The target is a bacterial acyl carrier protein.

Target sequence: MTFKYIIYIVEGNFINNEHRVMDKLITKYNLIFEEIFKIKVTDENKSRLVYKKYSQWDSLAQMTLIQSIEETFRIMIPFDEMMCIDSYEHGLDYLTDKLK

Starting nanobody, numbered sequentially along the chain: QVQLQESGGGLVQAGGSLRLSCAASGSFFRILRMGWYRQAPGKEREQVAGIFINGSTNYADSVKGRFTISRDNDTVYLQMNSLKPEDTAVYYCAAAVTLLDNPADFNIYWGQGTQVTVSS

The two are predicted to dock like this:
Amino acid sequence: MTFKYIIYIVEGNFINNEHRVMDKLITKYNLIFEEIFKIKVTDENKSRLVYKKYSQWDSLAQMTLIQSIEETFRIMIPFDEMMCIDSYEHGLDYLTDKLK
Amino acid sequence: QVQLQESGGGLVQAGGSLRLSCAASGSFFRILRMGWYRQAPGKEREQVAGIFINGSTNYADSVKGRFTISRDNDTVYLQMNSLKPEDTAVYYCAAAVTLLDNPADFNIYWGQGTQVTVSS
Repeated sequence: MTFKYIIYIVEGNFINNEHRVMDKLITKYNLIFEEIFKIKVTDENKSRLVYKKYSQWDSLAQMTLIQSIEETFRIMIPFDEMMCIDSYEHGLDYLTDKLK
Repeated sequence: QVQLQESGGGLVQAGGSLRLSCAASGSFFRILRMGWYRQAPGKEREQVAGIFINGSTNYADSVKGRFTISRDNDTVYLQMNSLKPEDTAVYYCAAAVTLLDNPADFNIYWGQGTQVTVSS
């Protein structure tokens, strides 16, 4: 086994671990939306999950969502950052950035 | 609208305790979330504790086990034990509040701040 082959195996395992971590993150994130809104998150409905445009996503639902994210991912979301999570997509971007 | 009034700050020796209070007042409002922030000289403001509408709490790592947030109606408290000089800061109460005539929205309200000074 050459030195290059050993490096290739390590890099391959590293990439696979990153995909598993991201998949687990997205799974947990989707479950939060599914529990709060009683839906199944799909590629088709993600774009409609927008604060105050999606009918169930009012201010109370927003605070429940923020709390669930904080508890699930063990982070604190400052009050002035809560509106960064104003859609499914923006919330996922915020979360991935916060966990780096 | 809603006003937050803080009290309980002061000077205390290291190892001592203080209890901060923050009372919310106003008409036709519902508090969704309250918390305590602090800002030390030359530092950015940081959240130290929060309490949710359902009573669940969270804490910054720097204060876990020493500080306790609690709520009684529209008043939130911060019990600060085992105080260190590094806890010296202006402490701010904050609340996320919805007005009952517009429950789709919320606003963030801040108190004026109360000074906590921990001497060594």

The structures and binding effects described here are predictions, not measurements, and may be mistaken.

The first variant changed alanine 104 to leucine in the binder's CDR3 loop, and predicted binding held steady. The backbone kept its hydrogen bond to the target's Tyr51 but lost the one to Ser59, while the longer side chain reached the target's Asp58. Loss and gain may have offset each other, and the parent sequence stayed as it was.

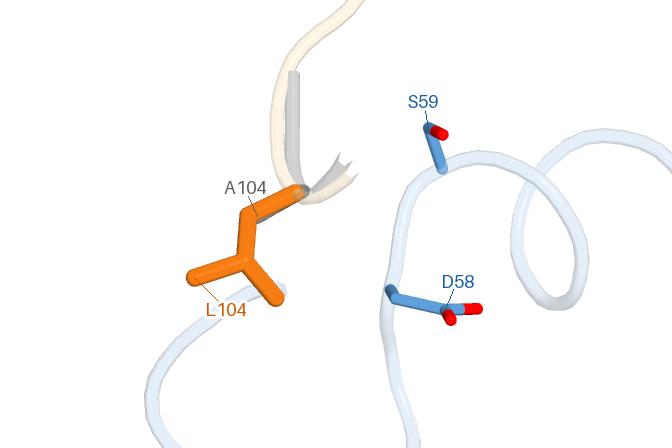
Alanine 104 (gray, the old side chain) to leucine (orange, the new one), with target Asp58 and Ser59 in blue. Throughout, dashed lines are the polar contacts of just the one model drawn; some don't hold up in repeat predictions, and the text doesn't count them.

Between the parent sequence and a variant with phenylalanine 52 to isoleucine in CDR2, the better predicted binder was the parent. The phenylalanine ring had rested against the target's Gln67 and Glu70, whereas isoleucine reached only Gln67. The shorter, branched side chain probably covered too little of this helix.

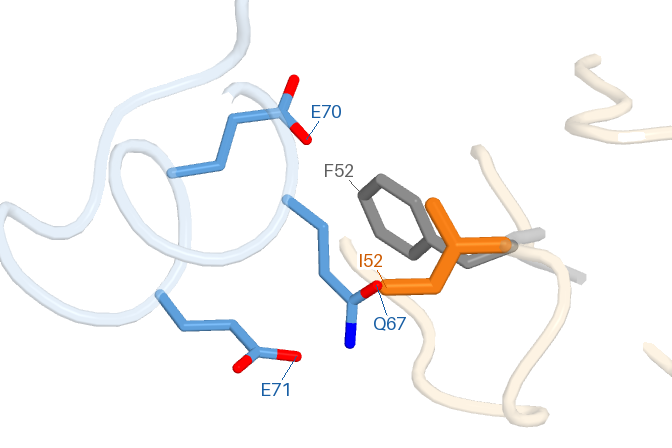
Phenylalanine 52 to isoleucine, with target Gln67, Glu70 and Glu71.

What arginine 33 to valine, phenylalanine 52 to glycine and isoleucine 108 to glutamine did together was reduce predicted binding sharply. In the parent, Arg33 in CDR1 formed a salt bridge with the target's Glu70 and touched its Phe79 and Met82, while Ile108 in CDR3 also met Phe79. The variant could not be placed reliably on the target, so neither new contacts nor a single culprit could be identified.

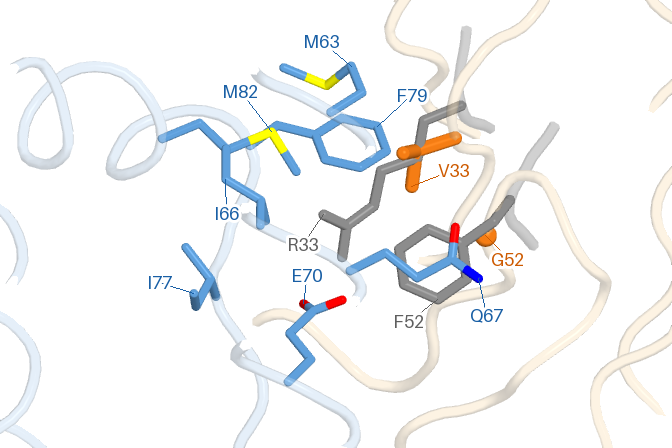
Arginine 33 to valine and phenylalanine 52 to glycine, with target Gln67, Glu70, Phe79 and Met82.

The phenylalanine 52 to tyrosine variant was predicted to gain a great deal of affinity. The ring still lay against the target's Gln67 and Glu70, but now also reached Met63 and formed a hydrogen bond to Glu70. Tyrosine likely suited this spot because it preserved the broad aromatic face while offering a hydroxyl to the acidic side chain. This variant became the parent sequence.

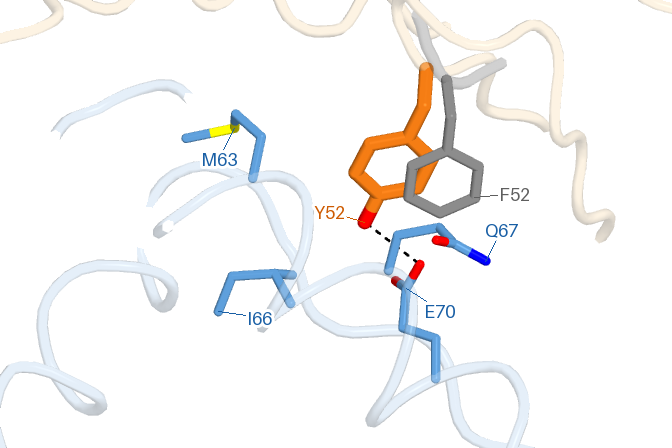
Phenylalanine 52 to tyrosine, with target Met63, Ile66, Gln67 and Glu70.

The computed verdict on asparagine 58 to aspartate, in the binder's CDR2, was much weaker binding. Asparagine had formed a hydrogen bond to the target's Glu70. Aspartate touched the target's Met76 but put a negative charge beside Glu70, so repulsion probably replaced a favorable pairing. The binder's Tyr52 also lost touch with the target's Met63.

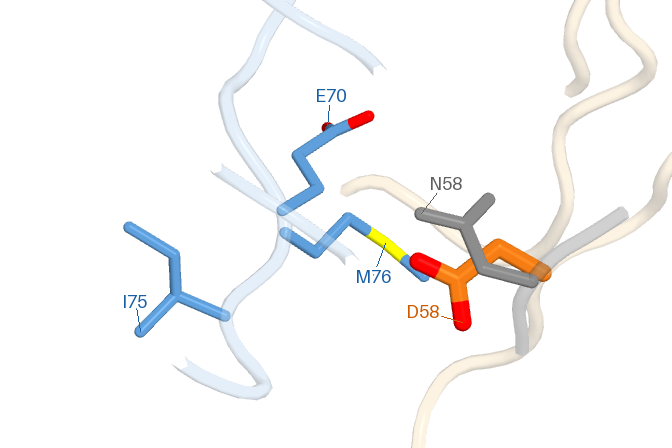
Asparagine 58 to aspartate, with target Glu70, Ile75 and Met76.

Next, leucine 32 to phenylalanine, tyrosine 52 to valine and asparagine 58 to tryptophan together lowered predicted binding greatly. Leu32 in CDR1 had sat against the target's Ser59 and Met63, and the other replaced residues had both hydrogen bonded to its Glu70. Losing those bonds is a plausible cause, but no trustworthy model of the complex emerged to confirm it.

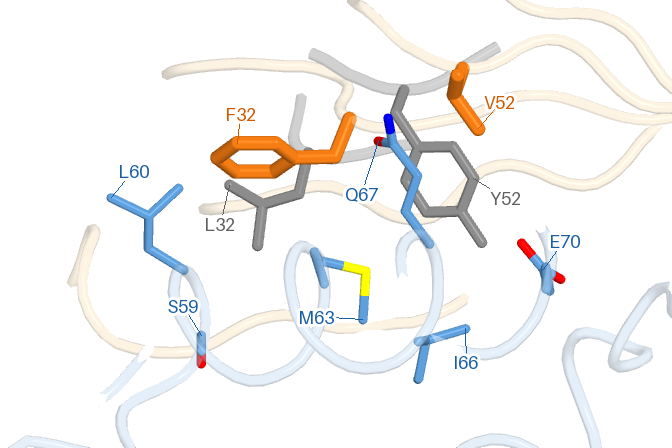
Tyrosine 52 to valine and leucine 32 to phenylalanine, with target Ser59, Met63, Gln67 and Glu70.

Of the parent sequence and the arginine 33 to leucine variant, neither was clearly the better predicted binder. Leucine gave up the salt bridge to the target's Glu70 and a hydrogen bond to its Ile77 backbone, yet maintained the nonpolar contacts with Met63, Phe79 and Met82. The charge therefore seemed dispensable, though the change was not carried forward.

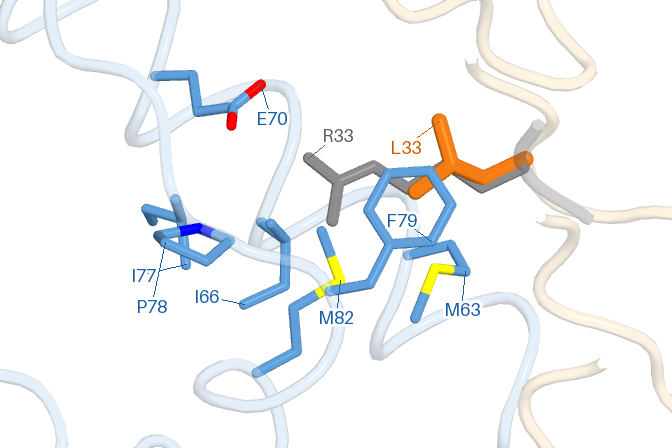
Arginine 33 to leucine, with target Met63, Glu70, Phe79 and Met82.

The joint effect of arginine 33 to alanine, alanine 104 to leucine and phenylalanine 106 to isoleucine was to improve predicted binding. The binder's Ala33 touched only the target's Phe79, while Leu104 settled against target residues Tyr51, Lys52 and Asp58. Ile106 in CDR3 retained the target's Ser59, Gln62 and Met83 but let go of Tyr51, Met63 and Met82.

Elsewhere, the binder's Tyr52 reached the target's Ile66, and framework residues Tyr37 and Gln47 gained hydrogen bonds to the target's Asp80 and Phe79 backbone, respectively. Trimming bulky side chains may have let the surfaces settle differently, but no single change could take the credit. All three entered the parent sequence.

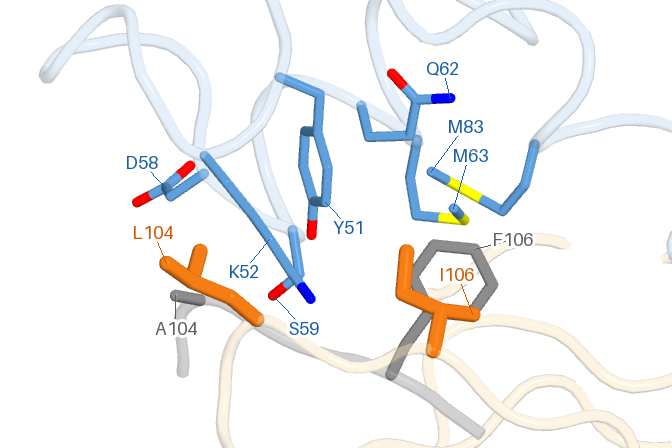
Phenylalanine 106 to isoleucine and alanine 104 to leucine, with target Tyr51, Lys52, Asp58, Ser59 and Gln62.

The leucine 104 to aspartate variant was expected to keep about the affinity of this parent. Its backbone still bonded to the target's Tyr51, and it gained a hydrogen bond to the Ser59 backbone. Against that, its charge sat near the target's Asp58, and the binder's Asp105 lost its salt bridge to the target's Lys52. These effects may have canceled, and leucine stayed.

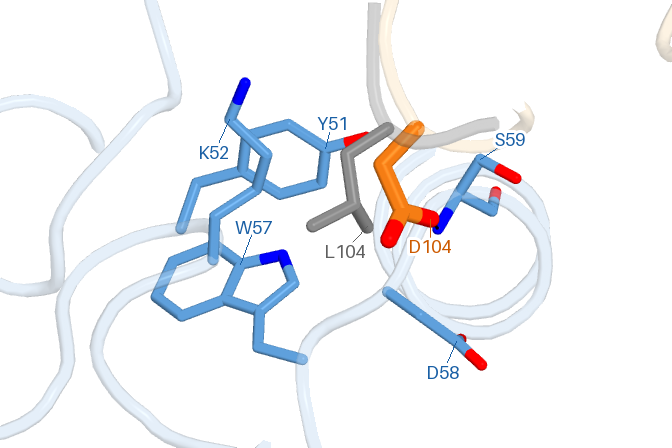
Leucine 104 to aspartate, with target Tyr51, Lys52, Asp58 and Ser59.

For glycine 35 to tyrosine in CDR1, the verdict was weaker predicted binding. Glycine had only grazed the target's Phe79, and tyrosine made fuller contact. However, the binder's Ala33 and Gln47 stopped resting against that residue, and Tyr37 lost its bond to the target's Asp80. The large ring may have crowded its neighbors, outweighing new hydrogen bonds from CDR2 to the target's Gln67.

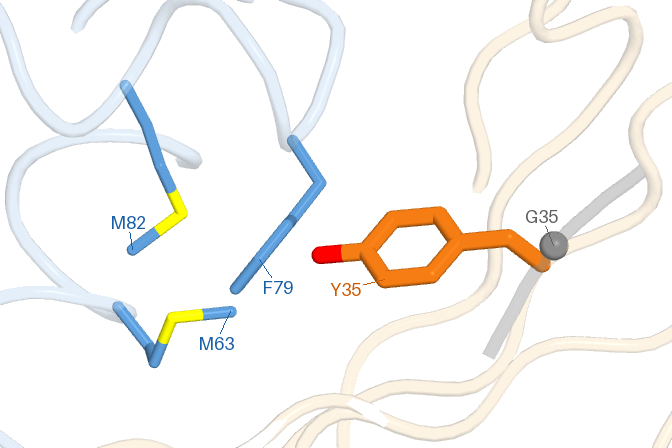
Glycine 35 to tyrosine, with target Met63, Phe79 and Met82.

Changing tyrosine 52 to asparagine lowered predicted binding steeply. Tyrosine had spanned the target's Ile66, Gln67 and Glu70, and without it no dependable arrangement of the complex was found. Asparagine can also donate hydrogen bonds, but it presumably lacked the reach and surface of the ring.

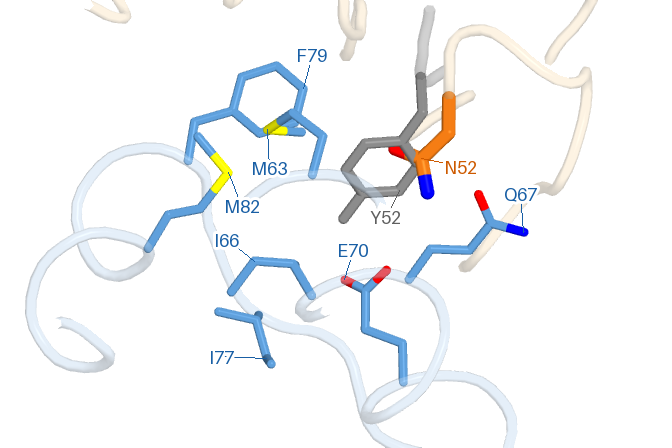
Tyrosine 52 to asparagine, with target Met63, Ile66, Gln67 and Glu70.

Of the parent sequence and a variant with glycine 50 to threonine in CDR2, the better predicted binder was the variant. Threonine nestled against the target's Phe79, which glycine had hardly reached, and the binder's Ala94 regained contact with it too. The binder's Gln47 moved its hydrogen bond from the target's Phe79 backbone to that of Ile77, and Tyr37 lost its bond to the target's Asp80. A compact side chain probably filled spare room beside the ring, and the change was kept.

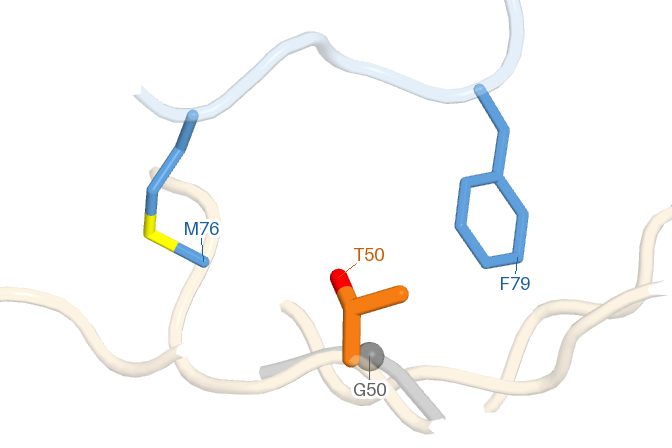
Glycine 50 to threonine, with target Met76 and Phe79.

What aspartate 105 to glutamate in CDR3 did to predicted binding was essentially nothing. Aspartate had formed a salt bridge with the target's Lys52, while the longer glutamate found no lasting partner. That bridge apparently contributed little, as is common for charge pairs exposed to water. The parent kept its aspartate.

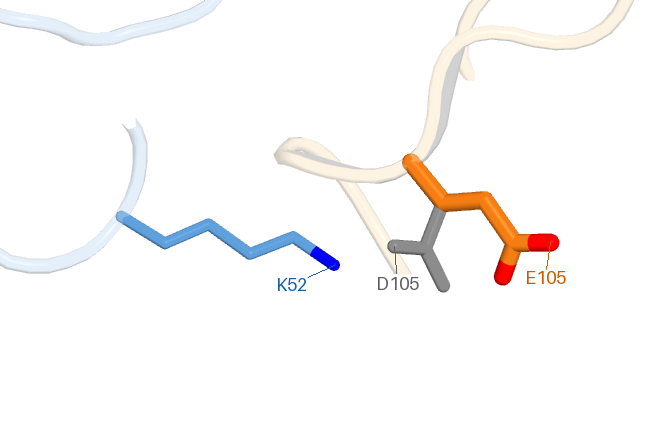
Aspartate 105 to glutamate, with target Lys52.

A variant combining asparagine 54 to histidine, alanine 96 to glutamine and proline 103 to isoleucine was predicted to lose a great deal of affinity. Position 54 in CDR2 went from brushing the target's Gln67 to brushing Thr64, and position 103 in CDR3 kept its backbone bond to the target's Ser59. Gln96, also in CDR3, pressed against the target's Phe79 and Met82, which alanine had scarcely met, and bonded to the Phe79 backbone. These contacts did not explain the loss, although burying a polar group or giving up proline's rigidity might have contributed.

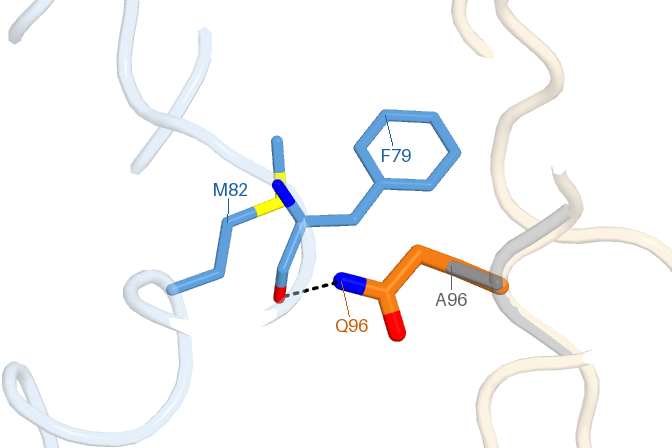
Alanine 96 to glutamine, with target Phe79 and Met82.

The verdict on returning leucine 104 to alanine was steady predicted binding. Contact with the target's Asp58 disappeared, but the contact with Lys52 and the backbone bond to Tyr51 survived. Leucine remained in the parent sequence, though its extra bulk seemed to add little.

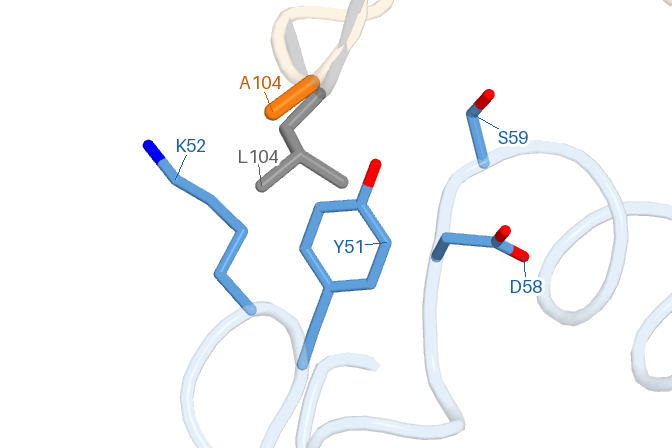
Leucine 104 to alanine, with target Tyr51, Lys52, Asp58 and Ser59.

Changing leucine 104 to glycine left predicted binding about level. With no side chain, the residue no longer leaned on the target's Lys52 or Asp58, yet still bonded to Tyr51. This suggested that the position worked mainly through its backbone. The parent sequence was retained.

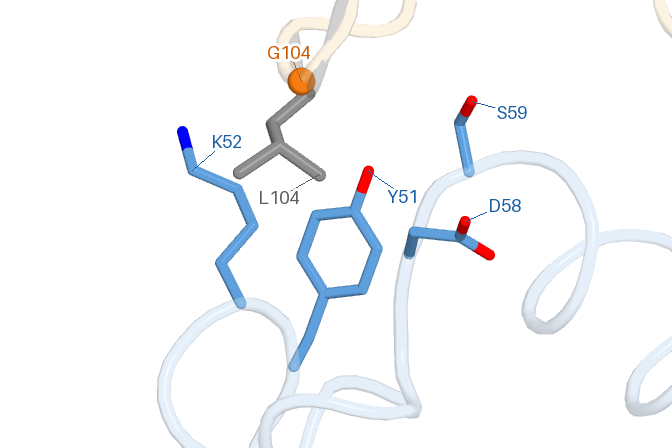
Leucine 104 to glycine, with target Tyr51, Lys52, Asp58 and Ser59.

The best design carried arginine 33 to alanine, glycine 50 to threonine, phenylalanine 52 to tyrosine, alanine 104 to leucine and phenylalanine 106 to isoleucine. It was predicted to bind far better than the starting nanobody, with a confidently modelled interface.

Final sequence: QVQLQESGGGLVQAGGSLRLSCAASGSFFRILAMGWYRQAPGKEREQVATIYINGSTNYADSVKGRFTISRDNDTVYLQMNSLKPEDTAVYYCAAAVTLLDNPLDINIYWGQGTQVTVSS

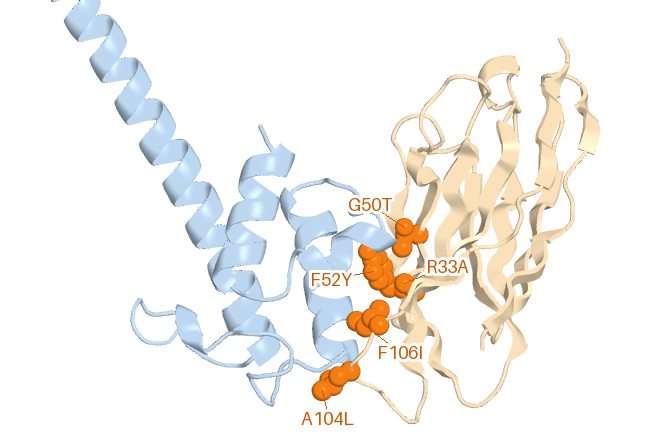
The final complex, with the target in pale blue, the binder in pale orange and the side chains that differ from the start as orange spheres.

The predictions favored, above all, a tyrosine at binder position 52, lying along the target's helix from Met63 to Glu70 and hydrogen bonding to that glutamate. Every variant without an aromatic ring there fared worse. At binder position 58, also facing Glu70, they preferred a neutral hydrogen bond donor, asparagine, and strongly disfavored a negative charge.

The other center of the interface was the target's Phe79, surrounded by the binder's Ala33, Thr50, Ala94 and Ile108, with Tyr37 holding its backbone. Here the predictions favored modest filling, as with threonine at 50, and disfavored a bulky tyrosine at 35. Alanine at 33 and isoleucine at 106 were supported only as part of a combination.

Binder positions 103 and 104 held the target's Ser59 and Tyr51 through backbone hydrogen bonds, and 104 accepted every side chain tried. The salt bridges from binder positions 33 and 105 could each be lost with little computed effect, which suggests that close fit around Phe79 and suitable hydrogen bonds to Glu70 mattered more than pairing charges.